User: The target is serine acetyltransferase from Alphaproteobacteria: MPAAAAEAADAAPRGAALIRQMGLLAVLREDLRTHQGALSRPGLQTLWNYRIGTWAGTLPPGLRQLAGLVYFLGHRFCRNVYGIELFRTARIGRRFLIGHQHGIVIHQYASIGDDCSVRQGVTFGIGTEWVPGQGPVIGNNVSFAPGAIVIGNVRIGDNVSVGPNCVVSTDVPADRSLFIPPPRVIPREPG

The starting design is a 63-residue minibinder: DDDDDDDDDDAFDAQMDAFDILDFYLDYPPGADGEDRREALRELERDLAYRRAVREARRAARR

Where does it sit?

Advisor: Binder helix 1 lies along the target's helical surface from Ala56 to Arg79, where arginines flank the hydrophobic Leu69 and Phe72. Helix 2 meets target loops bearing Gln108, Tyr109, Trp130 and Pro132. All structures and binding changes here are computed, not measured.

User: Say whether Q15S, M16Q and Y50I together hurt or help predicted binding.

Advisor: Binder Gln15 hydrogen-bonds to the backbone of target Gln65, Met16 rests against target Gly68, Tyr71 and Arg88, and Tyr50 covers target Tyr109, Pro132 and Gly133. The substitutions hurt predicted binding, so the starting design stays. No reliable pose emerges. Lost hydrophobic surface may be responsible, but no substitution is isolated.

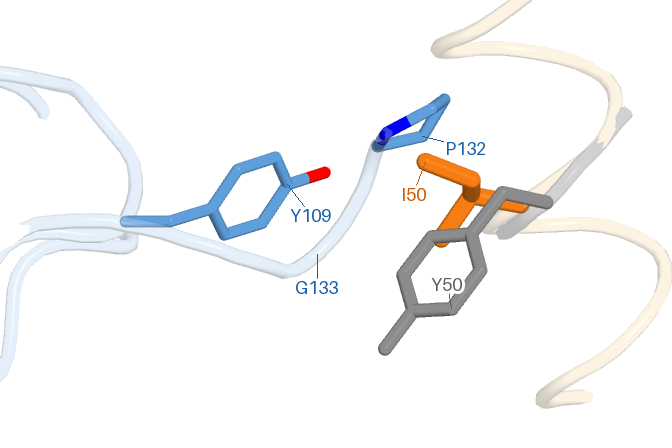
Y50I overlaid on the starting pose near target Tyr109, Pro132 and Gly133, with the old side chain gray, the new one orange and target residues blue. These views use one predicted model apiece and draw its polar contacts as dashes; the text goes by what most predictions agree on, which may be fewer bonds.

User: What's the likely effect of D9Q and E43Q?

Advisor: Binder Asp9 forms a salt bridge with target Arg64, and Glu43 lies against target Trp130. A gain in binding is predicted, making this the current lead. Gln9 hydrogen-bonds to Arg64, Gln43 keeps the tryptophan contact, and binder Asp5 and Asp8 gain salt bridges to Arg64. Trimming charge from a very acidic binder may help.

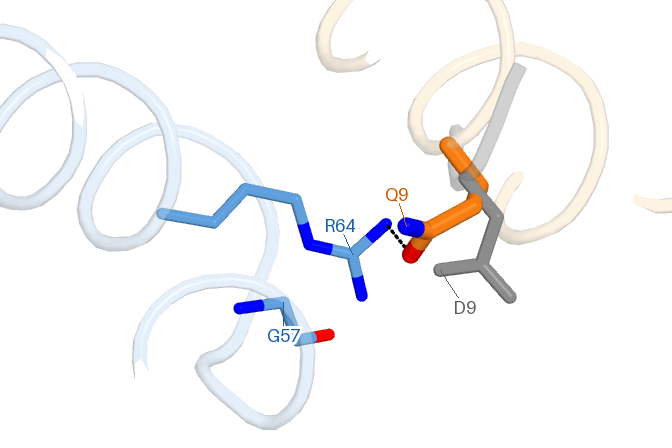
D9Q beside target Gly57 and Arg64.

User: What's your verdict on L26R with Y50M: a help, a hindrance or neither?

Advisor: Binder Leu26 leans on target Arg76, and Tyr50 on target Pro132 and Gly133. The pair is a major predicted hindrance and is dropped. The mutant has no dependable placement. Arg26 might repel Arg76, and methionine lacks tyrosine's flat ring.

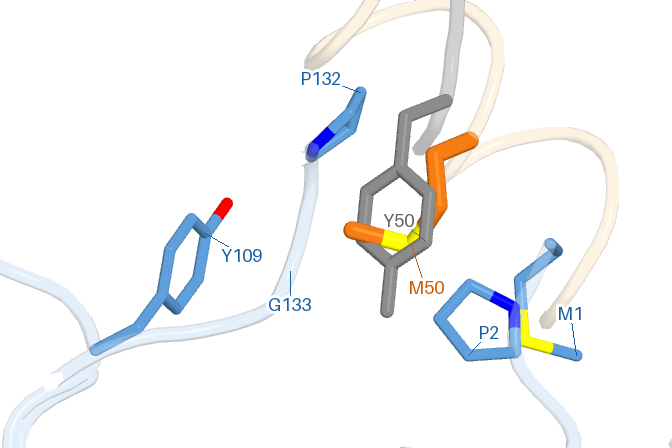
Y50M with target Tyr109, Pro132 and Gly133.

User: Does the F12W, Q15Y, L26Q, Y50L mutant show enhanced predicted affinity over the current lead?

Advisor: Binder Phe12 nestles among target Ala56, Gly57, Arg64, Gln65 and Arg88, while Gln15, Leu26 and Tyr50 touch target Gln65, Arg76 and the Pro132 loop, respectively. Predicted affinity is greatly diminished, so the current lead stays. The pose is uncertain, though tryptophan could crowd its site and leucine may replace Tyr50 poorly.

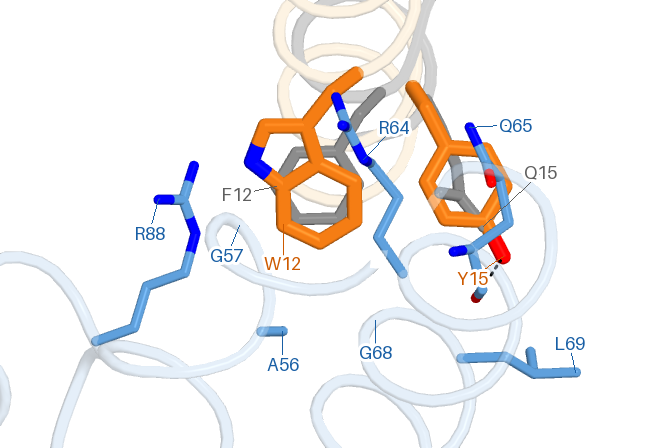
F12W and Q15Y near target Ala56, Arg64, Gln65 and Arg88.

User: Say whether D8A, Q15F and F19L hurt or help.

Advisor: In helix 1, Asp8 contacts target Pro61 and Arg64, Gln15 hydrogen-bonds to target Gln65, and Phe19 covers target Leu69 and Phe72. They help predicted binding, and this becomes the current lead. Ala8 makes a backbone hydrogen bond with Arg64, Phe15 lies against Gln65, and Leu19 keeps both partners. Binder positions 5 and 8 lose their salt bridges, so better nonpolar packing may outweigh those losses.

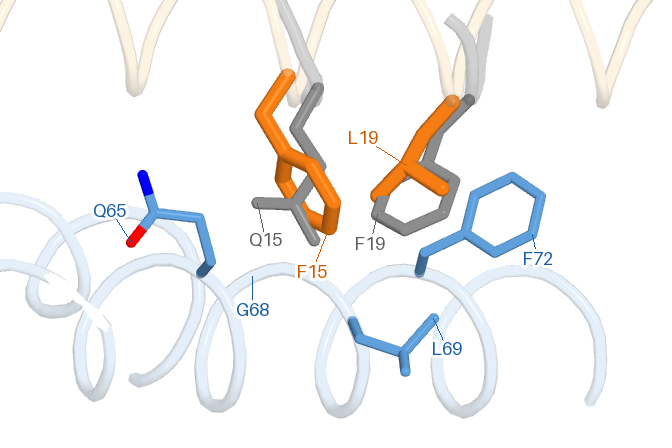
F19L and Q15F against target Gln65, Gly68, Leu69 and Phe72.

User: What's the likely effect of D5E, D7A, D17E and D36E?

Advisor: These binder aspartates, three in helix 1 and Asp36 in helix 2, have no lasting target contact. The prediction is a gain in binding, and all four substitutions join the current lead. Only Glu5 engages the target, pairing with Arg64, perhaps through its longer reach. Binder Phe15 also picks up target Leu69, while Met16 loses target Tyr71 and Asp23 its bridge to target Arg79. No substitution can be credited alone.

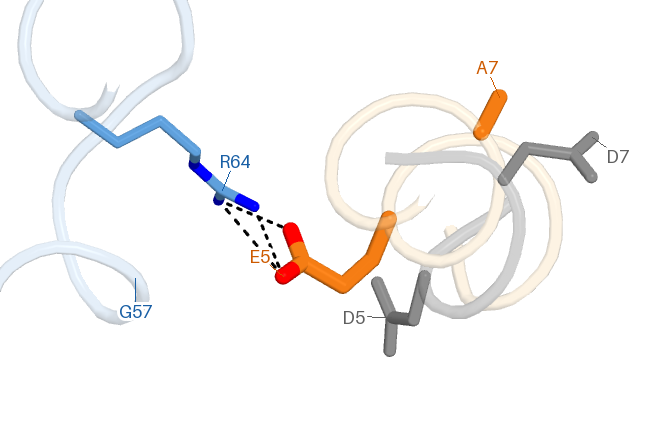
D5E and D7A near target Gly57 and Arg64.

User: Your verdict on A11D, F15N, Y50V and R51L?

Advisor: Binder Ala11 grazes target Gln65, Phe15 covers target Gln65 and Leu69, Tyr50 sits against the target loops, and Arg51 hydrogen-bonds to target Tyr109. The set is a severe predicted hindrance and is discarded. No trustworthy pose results. Removing two rings and a hydrogen-bond donor plausibly loosens both helices' hold.

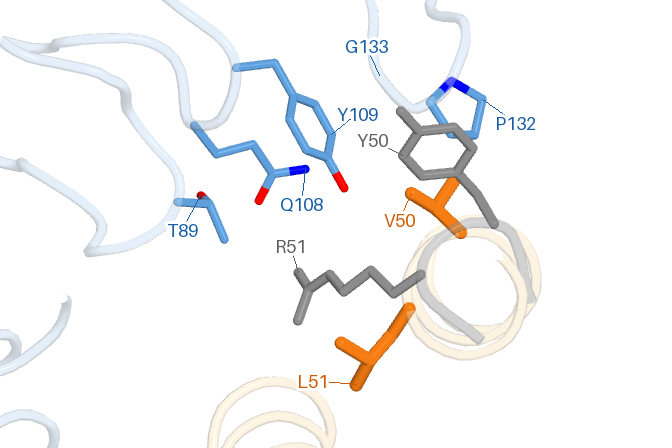
Y50V and R51L overlaid on the earlier pose near target Gln108, Tyr109 and Pro132.

User: Does the D6E, R46A mutant show enhanced predicted affinity?

Advisor: Binder Asp6 has no regular target partner, and Arg46 in helix 2 rests on target Pro132. Predicted affinity is comparable, so the current lead stands. Glu6 stays unengaged, and Ala46 only brushes target Trp130 and Pro132, suggesting that the arginine's packing contributes little.

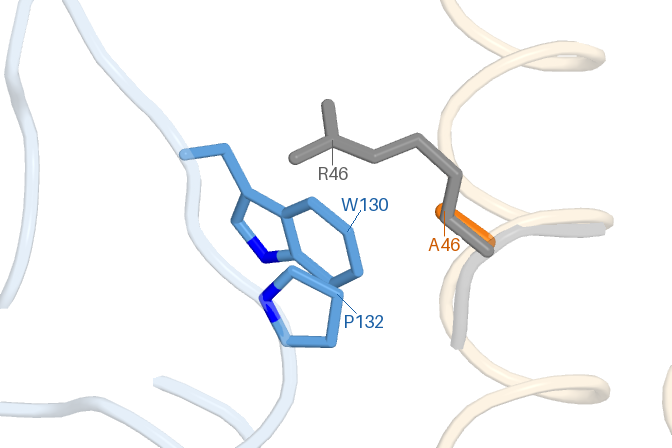
R46A beside target Trp130 and Pro132.

User: Say whether E5D, A8W, Q43I and R46F hurt or help.

Advisor: Binder Glu5, Ala8, Gln43 and Arg46 meet target Arg64, Pro61, Trp130 and Pro132, respectively. The changes hurt predicted binding badly and are not kept. Every new residue retains that partner, and Phe46 adds Trp130, so the contacts don't explain the loss.

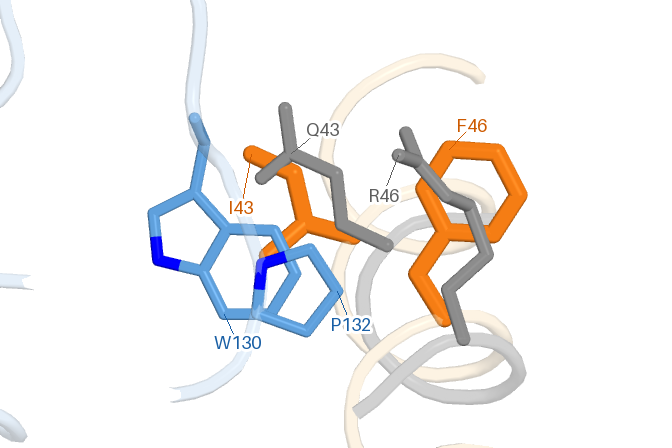
R46F and Q43I beside target Trp130 and Pro132.

User: What's the likely effect of R46A, A57E and R63Q?

Advisor: Binder Arg46 touches target Pro132, whereas Ala57 in helix 2 and the terminal Arg63 have no stable target contacts. No real change in binding is expected, and the current lead remains. Ala46 again skims Trp130 and Pro132, while the others stay off the interface, probably why they are tolerated.

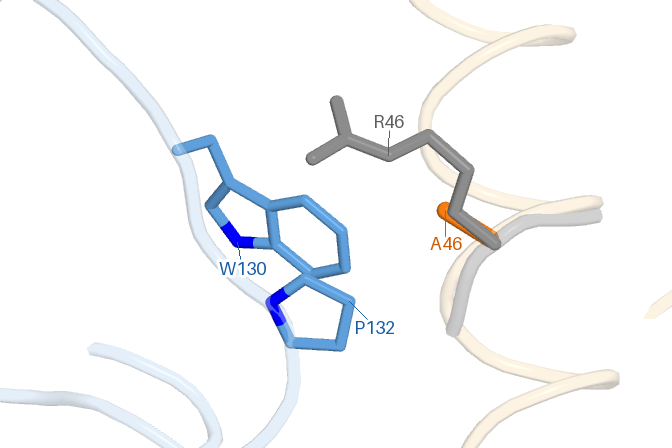
R46A with target Trp130 and Pro132.

User: Are D20A and I21V a help, a hindrance or neither?

Advisor: Binder Asp20 and Ile21 sit in helix 1 without consistently touching the target. Neither, really, by the prediction, so they are left out. The new residues also lack target partners. Binder Phe12 regains target Arg88 and Met16 regains target Tyr71, without evident benefit.

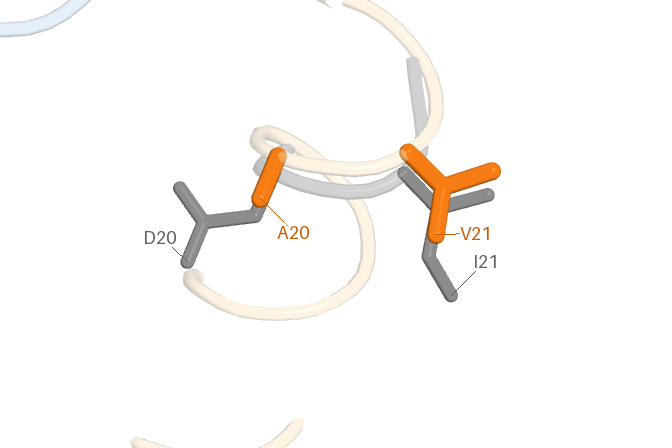
D20A and I21V, with no target residue close enough to draw.

User: Does the D33E, A60R mutant show enhanced predicted affinity?

Advisor: Asp33 in the binder's connecting loop and Ala60 in helix 2 make no sustained target contact. Predicted affinity is comparable, and the current lead holds. Both replacements presumably lie too far away to matter.

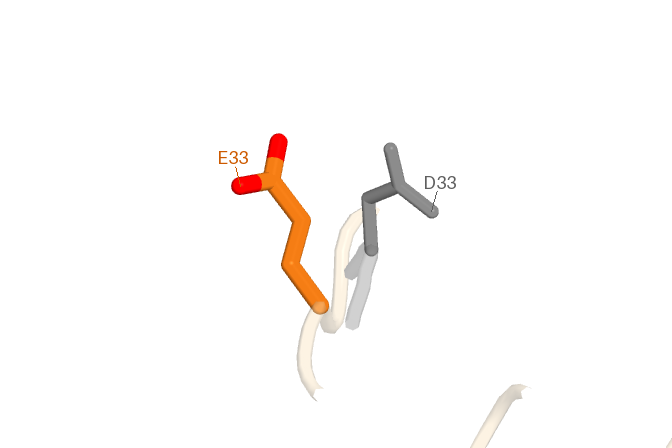
D33E, with no target residue near enough to show.

User: Say whether L19Y, R46K and R51I hurt or help.

Advisor: Binder Leu19 fits against target Leu69 and Phe72, Arg46 meets target Pro132, and Arg51 hydrogen-bonds to target Tyr109. They hurt predicted binding greatly and are rejected. The pose is unresolved. Since position 46 tolerates alanine, likelier causes are a polar hydroxyl on the hydrophobic patch or the loss of Arg51's hydrogen bond.

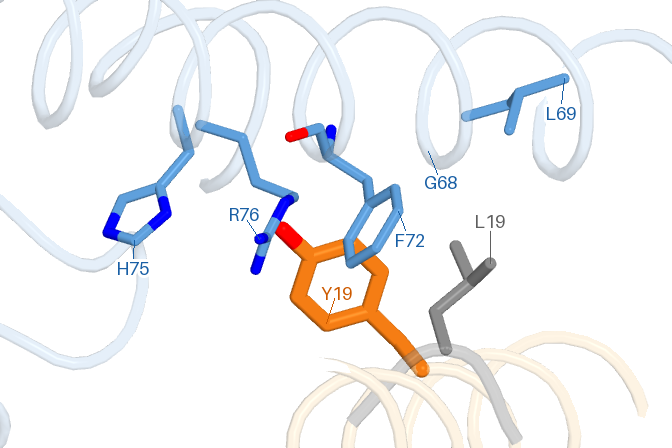
L19Y overlaid on the earlier pose near target Leu69, Phe72 and His75.

User: What's the likely effect of D4E with R46A?

Advisor: Binder Asp4, early in helix 1, has no settled target partner, and Arg46 contacts target Pro132. Modelled binding shows no real change, so neither is adopted. Glu4 remains free and Ala46 makes only glancing contact, again suggesting that Arg46 is dispensable.

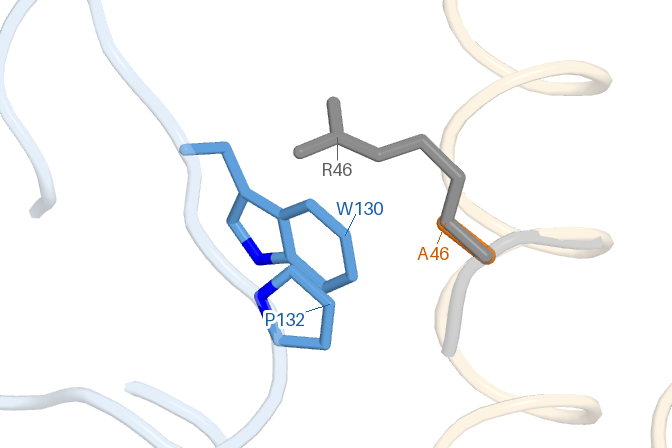
R46A near target Trp130 and Pro132.

User: Your verdict on Q9E, L19S, L26F and D47S?

Advisor: Binder Gln9 hydrogen-bonds to target Arg64, Leu19 covers target Leu69 and Phe72, and Leu26 meets target Arg76. Binder Asp47 hydrogen-bonds to target Gln108 and Tyr109 and lies against Tyr109 and Trp130. The set is a large predicted hindrance, leaving the current lead in place. No convincing pose appears. The small serines may sacrifice both hydrophobic cover and the hydrogen bonds to the loop.

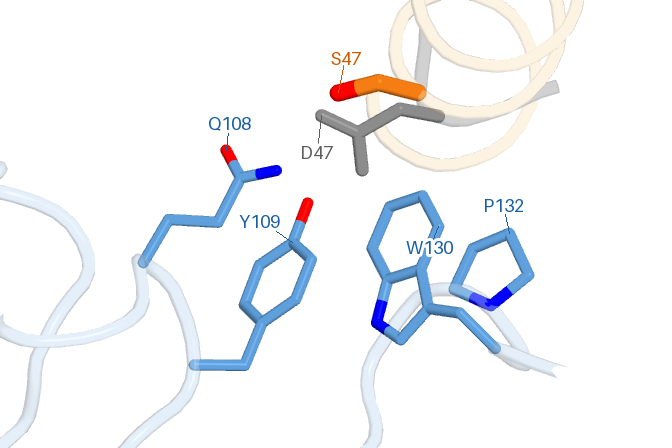
D47S among target Gln108, Tyr109, Trp130 and Pro132.

User: Which design is best overall?

Advisor: The one carrying D5E, D7A, D8A, D9Q, Q15F, D17E, F19L, D36E and E43Q, which has a confidently modelled interface and far better predicted binding than the start: DDDDEDAAQDAFDAFMEALDILDFYLDYPPGADGEERREALRQLERDLAYRRAVREARRAARR

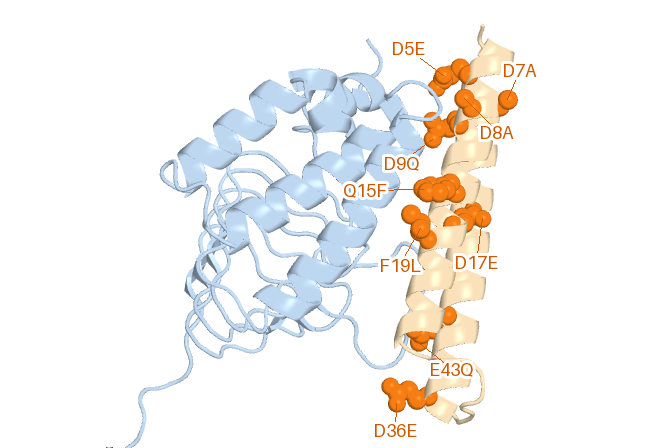
The final complex, with the target pale blue, the binder pale orange and side chains that differ from the start as orange spheres.

User: What does this target want from a binder?

Advisor: The predictions favor a hydrophobic stripe on helix 1, formed by Phe12, Phe15, Met16, Leu19, Leu22 and Leu26, running across target Gln65, Leu69 and Phe72. Polar residues flank it: binder Glu5 and Gln9 engage target Arg64, while Asp23 and Asp27 pair with target Arg76, and Asp27 also with Arg79. On helix 2, the favored design has Gln43 against target Trp130, hydrogen bonds from Asp47 and Arg51 to target Tyr109, and Tyr50's ring against target Pro132.

Binder position 46 tolerates alanine, and substitutions that stay off the interface mostly matter little. The predictions argue against replacing Tyr50, making position 19 polar, removing helix 2's hydrogen bonds, or adding hydrophobic bulk at positions 8, 43 and 46 together. Each warning comes from combined substitutions, so individual blame remains an inference.